# An antibody Fv against a YolD-like protein

A tyrosine projects from a helix of the target, a YolD-like protein from Bacillales, offering both a ring to pack against and a hydroxyl to hydrogen-bond. A structure prediction model supplies every structure and outcome here, and real binding may differ.

Target: MTSRIENPFSIRFVLPEQRAMYLQMKEDDKLVPMLVIEQDELESFHYIIRDSACEDYAITVKWWKAVKGERGTICSMWGTVKWIDQNGRRIKLINDADSQWISIDSITCVIS

Starting Fv: VH: EVKLQESGPGLVAPSQSLSITCTVSGFSLTSYIMNWVRQPPGKGLEWLGMILLGGETFYNSALKSRLSISKDNSKSQVFLKMNSLQTDDTARYYCARAKYYGFTFYIGYWGQGTSVTVSS VL: DIELTQSPASLAVSLGQRATISCRASKSLSLSDLNLLFWYQQKPGQPPKLLIYLASNRESGVPDRFWGSGSGTDFTLNIHPVEEEDAATYYCQHDFSRPKTFGAGTKLEIK

Modelled complex:
């Protein structure tokens, strides 16, 4: 790397691998640590999850997914709960387009 | 020591409203789901409704139009209100604390209940 | 609403023998690996007391002569050996849907 970059927004003069590293650095900055959820909120989320499974209605589940080290992204999916795997500590959420196994320990929000 | 104590009017005229207060001690209402259940004399148990930790409520659908459950966390009190009483609402009314296990919430602790008679 | 049918309505059992109480649900109470059925004991003048949770788990302080079994729609509560203090009415309850329905009860008497 022999060129000096005084204005990083003047990308016309940046090598391709320098640009790729810059863009990757910007994506990494969006990552968040795993969230800590209060026990009363957590149990309220668990009630709604069970209620969706039993009453067969859709909910939105948000969860943290590890990407790099101890940081990750917040995922979100709308669907019905089809299975609660106590031993594997995960739930199965399904809608017309997708099916996801979500770790119970990673759930950050449940919206009904 | 976990304690639940119901307090109600005892005798109520038909078409009037019922208000029962459940005063709890030994735990925080911010940490437990509370249920209401009634039992007519000599008959079985009927679940009335519940209030979640954050204050959201769910009711027996057959009674939903007449029921209201609320709580005051700072006073450690849960409230049951029921409108348009009839004689078949005569029962012992219980408040009860749920236990949590594996995404299920089931009644683990019951109060002594308070007797309510609806008489014309 | 899910109906719970208990049988028999009344049962008389000699001391030391086995009492078997049935609870049948109008719909499966299975959610994944869980059976959302509960058993309560109620003695005259007292509130109900939880005996069994999730069909087969004994609540703390309940003697091991009480046990529950079953899955789906068919459940039983067994008491063996029956003791004098077991004279009570026994209720099953589900937590599968709202309302959380109770069975009509089974009265156990000691001969």
């Amino acid at each position: 790397m022999t060129s000096r970059i005084e204005n990083p927004f003047s990308i016309r003069f940046v090598l391709p691998e320098q640009r790729a590293m810059y863009l990757q650095m910007k994506e990494d900055d969006k990552l968040v640590p795993m969230l800590v959820i209060e026990q009363d909120e957590l149990e309220s989320f668990h009630y709604i999850i069970r209620d969706s499974a039993c009453e067969d209605y859709a909910i939105t589940v948000k969860w943290w997914k590890a990407v790099k080290g101890e940081r990750g992204t917040i995922c979100s999916m709308w669907g019905t709960v089809k299975w609660i795997d106590q031993n594997g500590r995960r739930i199965k959420l399904i809608n017309d387009a997708d099916s996801q196994w979500i770790s119970i320990d990673s759930i950050t929000c449940v919206i009904s | 020591e976990v304690k639940l104590q119901e307090s109600g009017p005892g005798l109520v005229a038909p078409s009037q409203s019922l208000s029962i207060t459940c005063t709890v001690s030994g735990f925080s209402l911010t940490s437990y789901i509370m249920n209401w259940v009634r039992q007519p004399p000599g008959k079985g148990l009927e679940w009335l409704g519940m209030i979640l930790l954050g204050g959201e409520t769910f009711y027996n659908s057959a009674l939903k139009s007449r029921l209201s459950i609320s709580k005051d966390n700072s006073k450690s009190q849960v409230f049951l209100k029921m409108n348009s009483l009839q004689t078949d609402d005569t029962a012992r009314y219980y408040c009860a604390r749920a236990k949590y296990y594996g995404f299920t919430f089931y009644i683990g602790y019951w109060g002594q209940g308070t007797s309510v008679t609806v008489s014309s | 609403d899910i109906e719970l049918t208990q049988s028999p309505a009344s049962l008389a059992v000699s001391l030391g023998q086995r009492a078997t109480i049935s609870c049948r649900a109008s719909k499966s109470l299975s959610l994944s690996d869980l059976n959302l059925l509960f058993w309560y004991q109620q003695k005259p003048g007292q509130p109900p007391k939880l005996l069994i949770y999730l069909a087969s788990n004994r609540e703390s302080g309940v003697p091991d002569r009480f046990w529950g079994s079953g899955s789906g729609t068919d459940f039983t509560l067994n008491i063996h050996p029956v003791e004098e203090e077991d004279a009570a009415t026994y209720y099953c309850q589900h937590d599968f849907s709202r309302p959380k329905t109770f069975g009509a009860g089974t009265k156990l008497e000691i001969k």

Numbering is sequential along each chain. Each trial edits the best design so far, called the template.

## The light-chain loops

Trial 1 makes light-chain D33G and S97D. D33 sits near the like-charged target D85, and S97 grazes target E55. The score is essentially unchanged, and the template stays. G33 only brushes target W83, while D97 lies near target E55, so one repulsion may simply replace another.

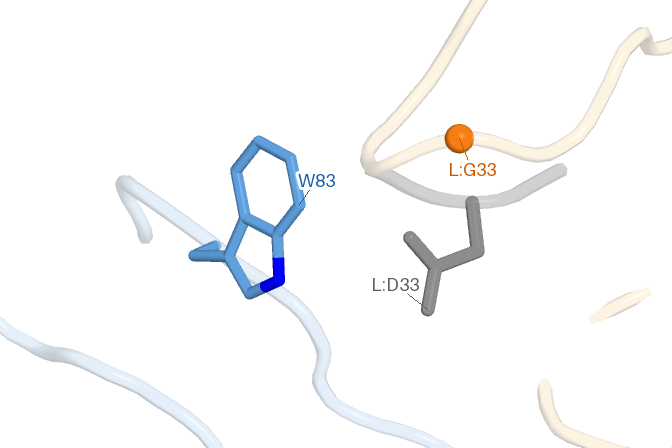
Light-chain D33G beside target W83, with the old side chain gray, the new one orange and target residues blue. In every panel, a dashed line is a polar contact in that particular model; only those that persist from model to model count as bonds in the text.

## CDR-H3 and its neighbors

Trial 2 combines heavy-chain G102F and F105Y with light-chain L31F. The G102 backbone hydrogen-bonds to target Q86, F105 rests on target E43 and Y47, and L31 contacts target R50, A53, C54 and I84. The modelled interface improves, and all three edits enter the template. F102 covers target I84, Q86 and I104, Y105 adds a hydrogen bond to the target E43 backbone, and F31 shifts toward target K82 and W83. Extra hydrophobic burial is a plausible reason, though no edit is isolated.

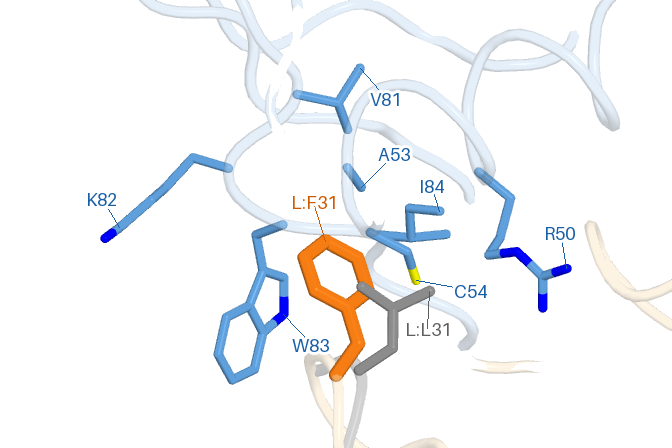
Light-chain L31F among target R50, A53, C54 and V81 to I84.

Trial 3 makes heavy-chain F102S and F103W. F102 covers target I84, Q86 and I104, and F103 nestles among target H46, I49, R50, I84 and I104. The pair is expected to reduce affinity and is dropped. W103 keeps those neighbors and adds a backbone hydrogen bond to target R50, but S102 makes no stable contact, so lost packing may be the cost.

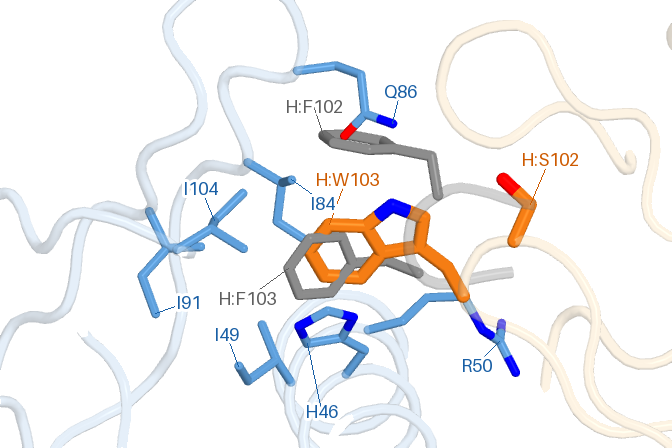
Heavy-chain F102S and F103W with target H46, I49, R50, I84, Q86 and I104.

In trial 4, heavy-chain L53M replaces a CDR-H2 leucine lying against target D40 and S44. The calculation favors it, and it is carried forward. M53 retains only the target S44 contact. A flexible, unbranched side chain may suit this polar stretch of helix, but the contacts do not explain the gain.

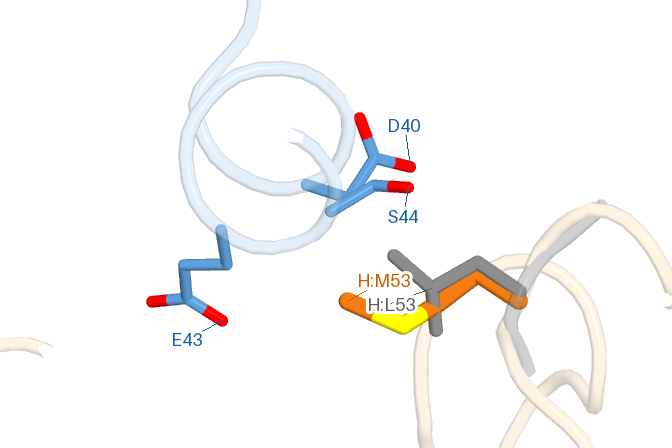
Heavy-chain L53M beside target D40, E43 and S44.

Trial 5 makes heavy-chain F102Y and F103P with light-chain S32E. Both phenylalanines contact target I84 and I104, while S32 touches target W83 and hydrogen-bonds to the target I84 backbone. The variant is far inferior by the score and is discarded. The model cannot place it reliably, so its contacts are unknown. Proline removes a well-embedded ring and constrains the loop, which could be responsible.

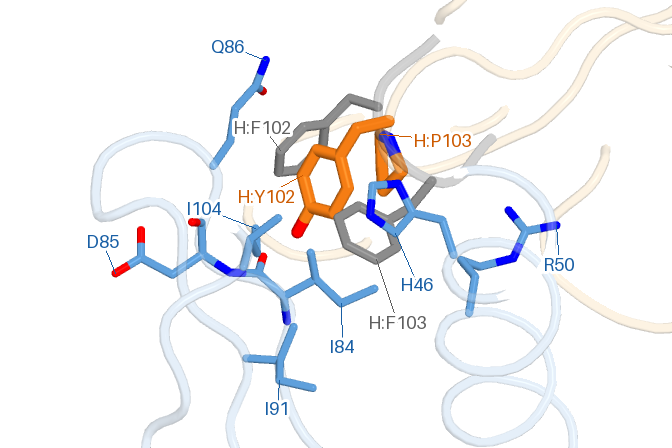
Heavy-chain F102Y and F103P, laid onto the template's pose near target H46, R50, I84, Q86 and I104.

## CDR-L1

Trial 6 tests light-chain L36F, where the leucine just reaches target R50 and C54. Predicted affinity holds about level, so L36 stays. The ring packs against both residues, but heavy-chain M50 loses contact with target Y47, perhaps offsetting the gain.

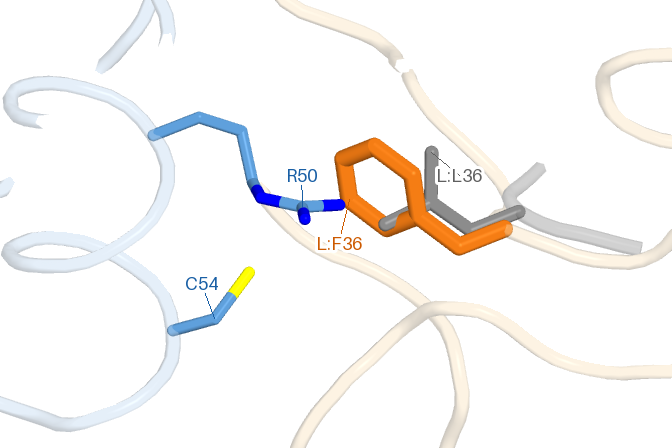
Light-chain L36F beside target R50 and C54.

Trial 7 makes light-chain S32I, D33E and L34I. S32 hydrogen-bonds to the target I84 backbone, while D33 and L34 skim target W83 and Q86, respectively. The modelled interface deteriorates sharply, and the template stands. I32 still contacts target W83 and I84 but loses the hydrogen bond, and neither E33 nor I34 holds a contact. The serine hydroxyl may help anchor this loop to the target strand.

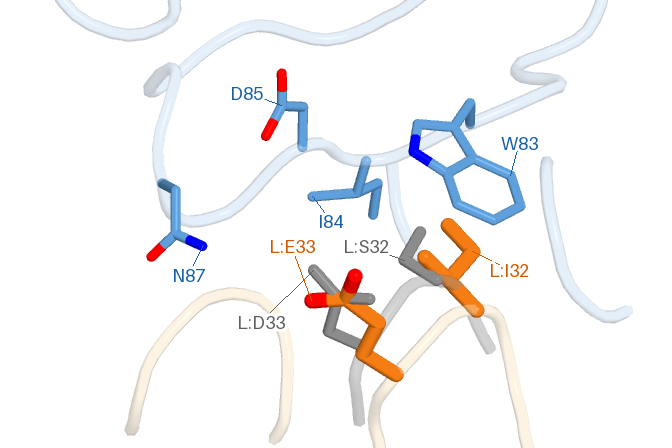
Light-chain S32I and D33E near target W83, I84, D85 and N87.

## Along the target helix

Trial 8 joins heavy-chain T30R and S31H to light-chain R98Y. T30 grazes target D40, S31 hydrogen-bonds to it, and R98 forms a salt bridge with target D51 while contacting target E55. The calculation disfavors the set, which is not kept. R30 finds no steady partner, H31 merely leans on target D40, and Y98 hydrogen-bonds to target Y47. Losing the salt bridge is a likely contributor.

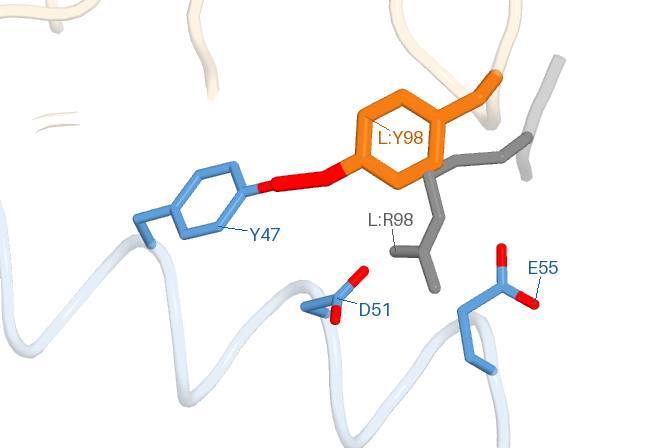
Light-chain R98Y with target Y47, D51 and E55.

Trial 9 makes heavy-chain F58M and Y100D. F58 lightly touches target Y47, and Y100 lies on target E43 and H46, hydrogen-bonding to the histidine. These edits are expected to reduce affinity greatly and are set aside. M58 packs against target Y47, but D100 puts a carboxylate next to target E43, suggesting charge repulsion.

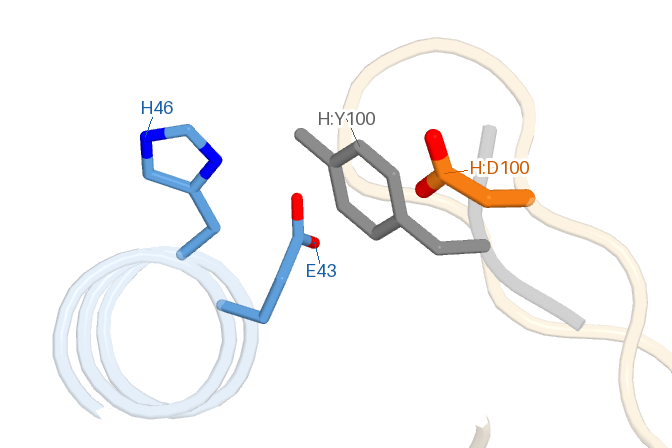
Heavy-chain Y100D beside target E43 and H46.

Trial 10 pairs heavy-chain K99Q with light-chain F96M. K99 has no stable target contact, and F96 only brushes target C54. The result is superior by the score and becomes the template. Q99 also stays clear of the target, whereas M96 settles against target C54. The pliable methionine may fit better, although an indirect effect of removing the lysine's charge is also possible.

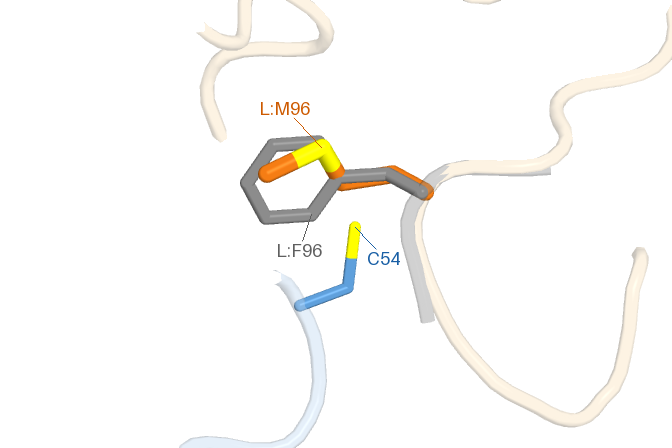
Light-chain F96M beside target C54.

## CDR-H2 and CDR-H3

Trial 11 restores starting residues with heavy-chain M53L, F102G and Y105F. M53 touches target S44, F102 covers target I84, Q86 and I104, and Y105 hydrogen-bonds to the target E43 backbone. The calculation strongly disfavors the reversal, so the template is retained. L53 regains target D40, G102 offers only a backbone hydrogen bond to target Q86, and F105 packs without its hydroxyl. This supports the three template residues as a group.

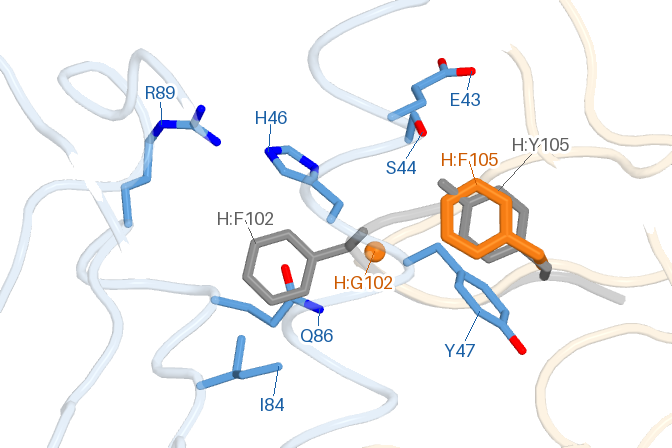
Heavy-chain F102G and Y105F with target E43, H46, Y47, I84 and Q86.

In trial 12, heavy-chain F58D replaces a ring now resting on target Y47. The score scarcely moves, and F58 remains. D58 hardly reaches the tyrosine, so this contact seems dispensable, which points to Y100D as the likelier problem in trial 9.

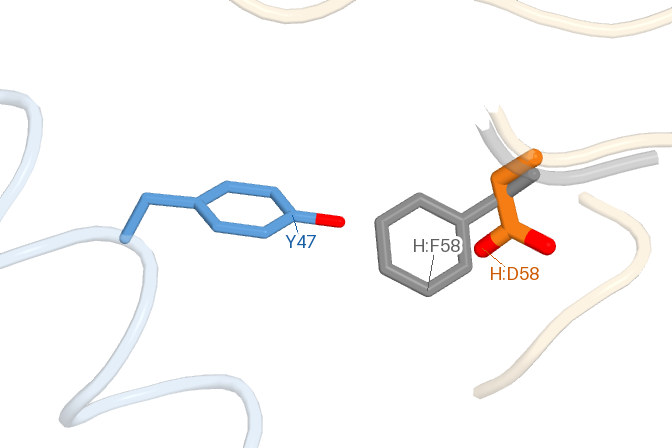
Heavy-chain F58D beside target Y47.

Trial 13 makes heavy-chain T30S, F58V and F103Y. T30 skims target D40, F58 rests on target Y47, and F103 fills its pocket while its backbone hydrogen-bonds to target R50. The modelled interface deteriorates markedly, and the edits are dropped. S30 and V58 make only glancing contacts. Y103 keeps the packing and hydrogen-bonds to target H46, but the backbone bond disappears, as does one from heavy-chain T104 to target R50. A hydroxyl may sit poorly among the pocket's isoleucines.

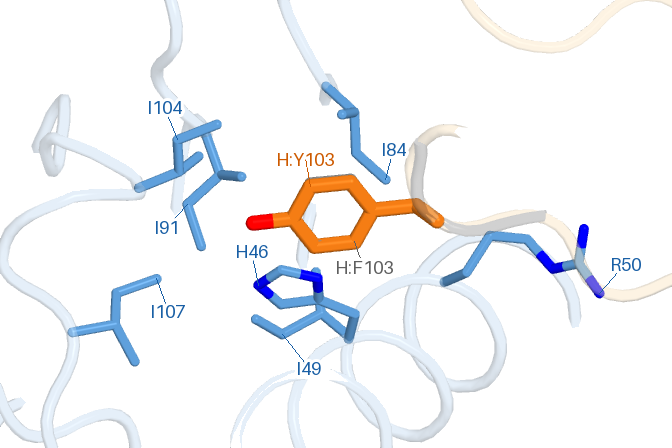
Heavy-chain F103Y among target H46, I49, R50, I84 and I104.

## Around target Y47

Trial 14 combines heavy-chain I33E and Y100S with light-chain R98K. I33 lies on target Y47, Y100 contacts target E43 and H46, and R98 engages target D51 and E55. The set is expected to enhance affinity and is adopted. The pose shifts: E33 hydrogen-bonds to target Y47 despite nearby target E43, S100 has no steady contact, and K98 packs on target Y47 while preserving the salt bridge. Heavy-chain M53 now reaches target Q39 and D40. The gain may come from this overall reseating, and the ring at heavy-chain 100 appears replaceable here.

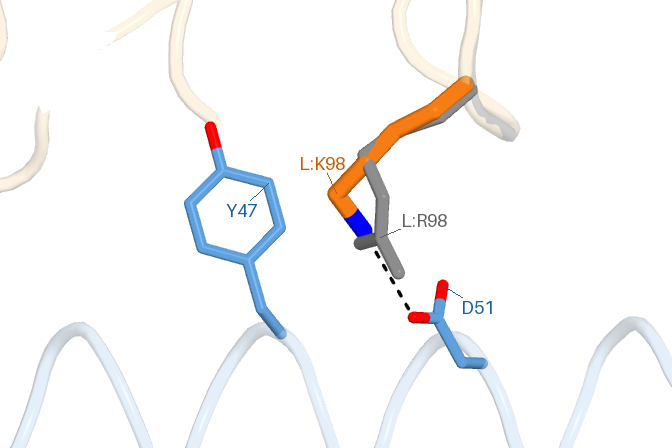
Light-chain R98K with target Y47 and D51, the old binder laid onto the new pose.

## What the target asks of a binder

The trial 14 design is the overall best, far superior to the start by the score, with a confidently predicted interface.

Final Fv: VH: EVKLQESGPGLVAPSQSLSITCTVSGFSLTSYEMNWVRQPPGKGLEWLGMILMGGETFYNSALKSRLSISKDNSKSQVFLKMNSLQTDDTARYYCARAQSYFFTYYIGYWGQGTSVTVSS VL: DIELTQSPASLAVSLGQRATISCRASKSLSFSDLNLLFWYQQKPGQPPKLLIYLASNRESGVPDRFWGSGSGTDFTLNIHPVEEEDAATYYCQHDMSKPKTFGAGTKLEIK

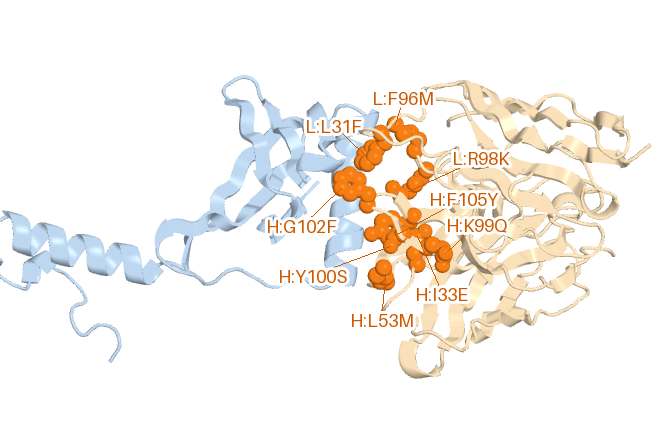
The final complex, with the target pale blue, the binder pale orange and side chains changed from the start as orange spheres.

The predictions favor phenylalanines at heavy-chain 102 and 103 over the hydrophobic patch around target I49, I84 and I104. They favor enclosing target Y47 with heavy-chain M50, L52 and Y105, plus hydrogen bonds from heavy-chain E33 and light-chain K100. Flexible methionines suit heavy-chain 53 and, less certainly, light-chain 96.

On the light chain, the favored design offers an aromatic at 31 and a small hydroxyl at 32 to the strand around target I84, an acid at 95 to target R50, and a positive charge at 98 to target D51.

The calculation argues against shrinking heavy-chain F102, replacing heavy-chain F103 or light-chain S32, placing an acid at heavy-chain 100, or giving up the salt bridge to target D51. Each caution comes from combined edits, so it is firmer for the combination than for any one residue.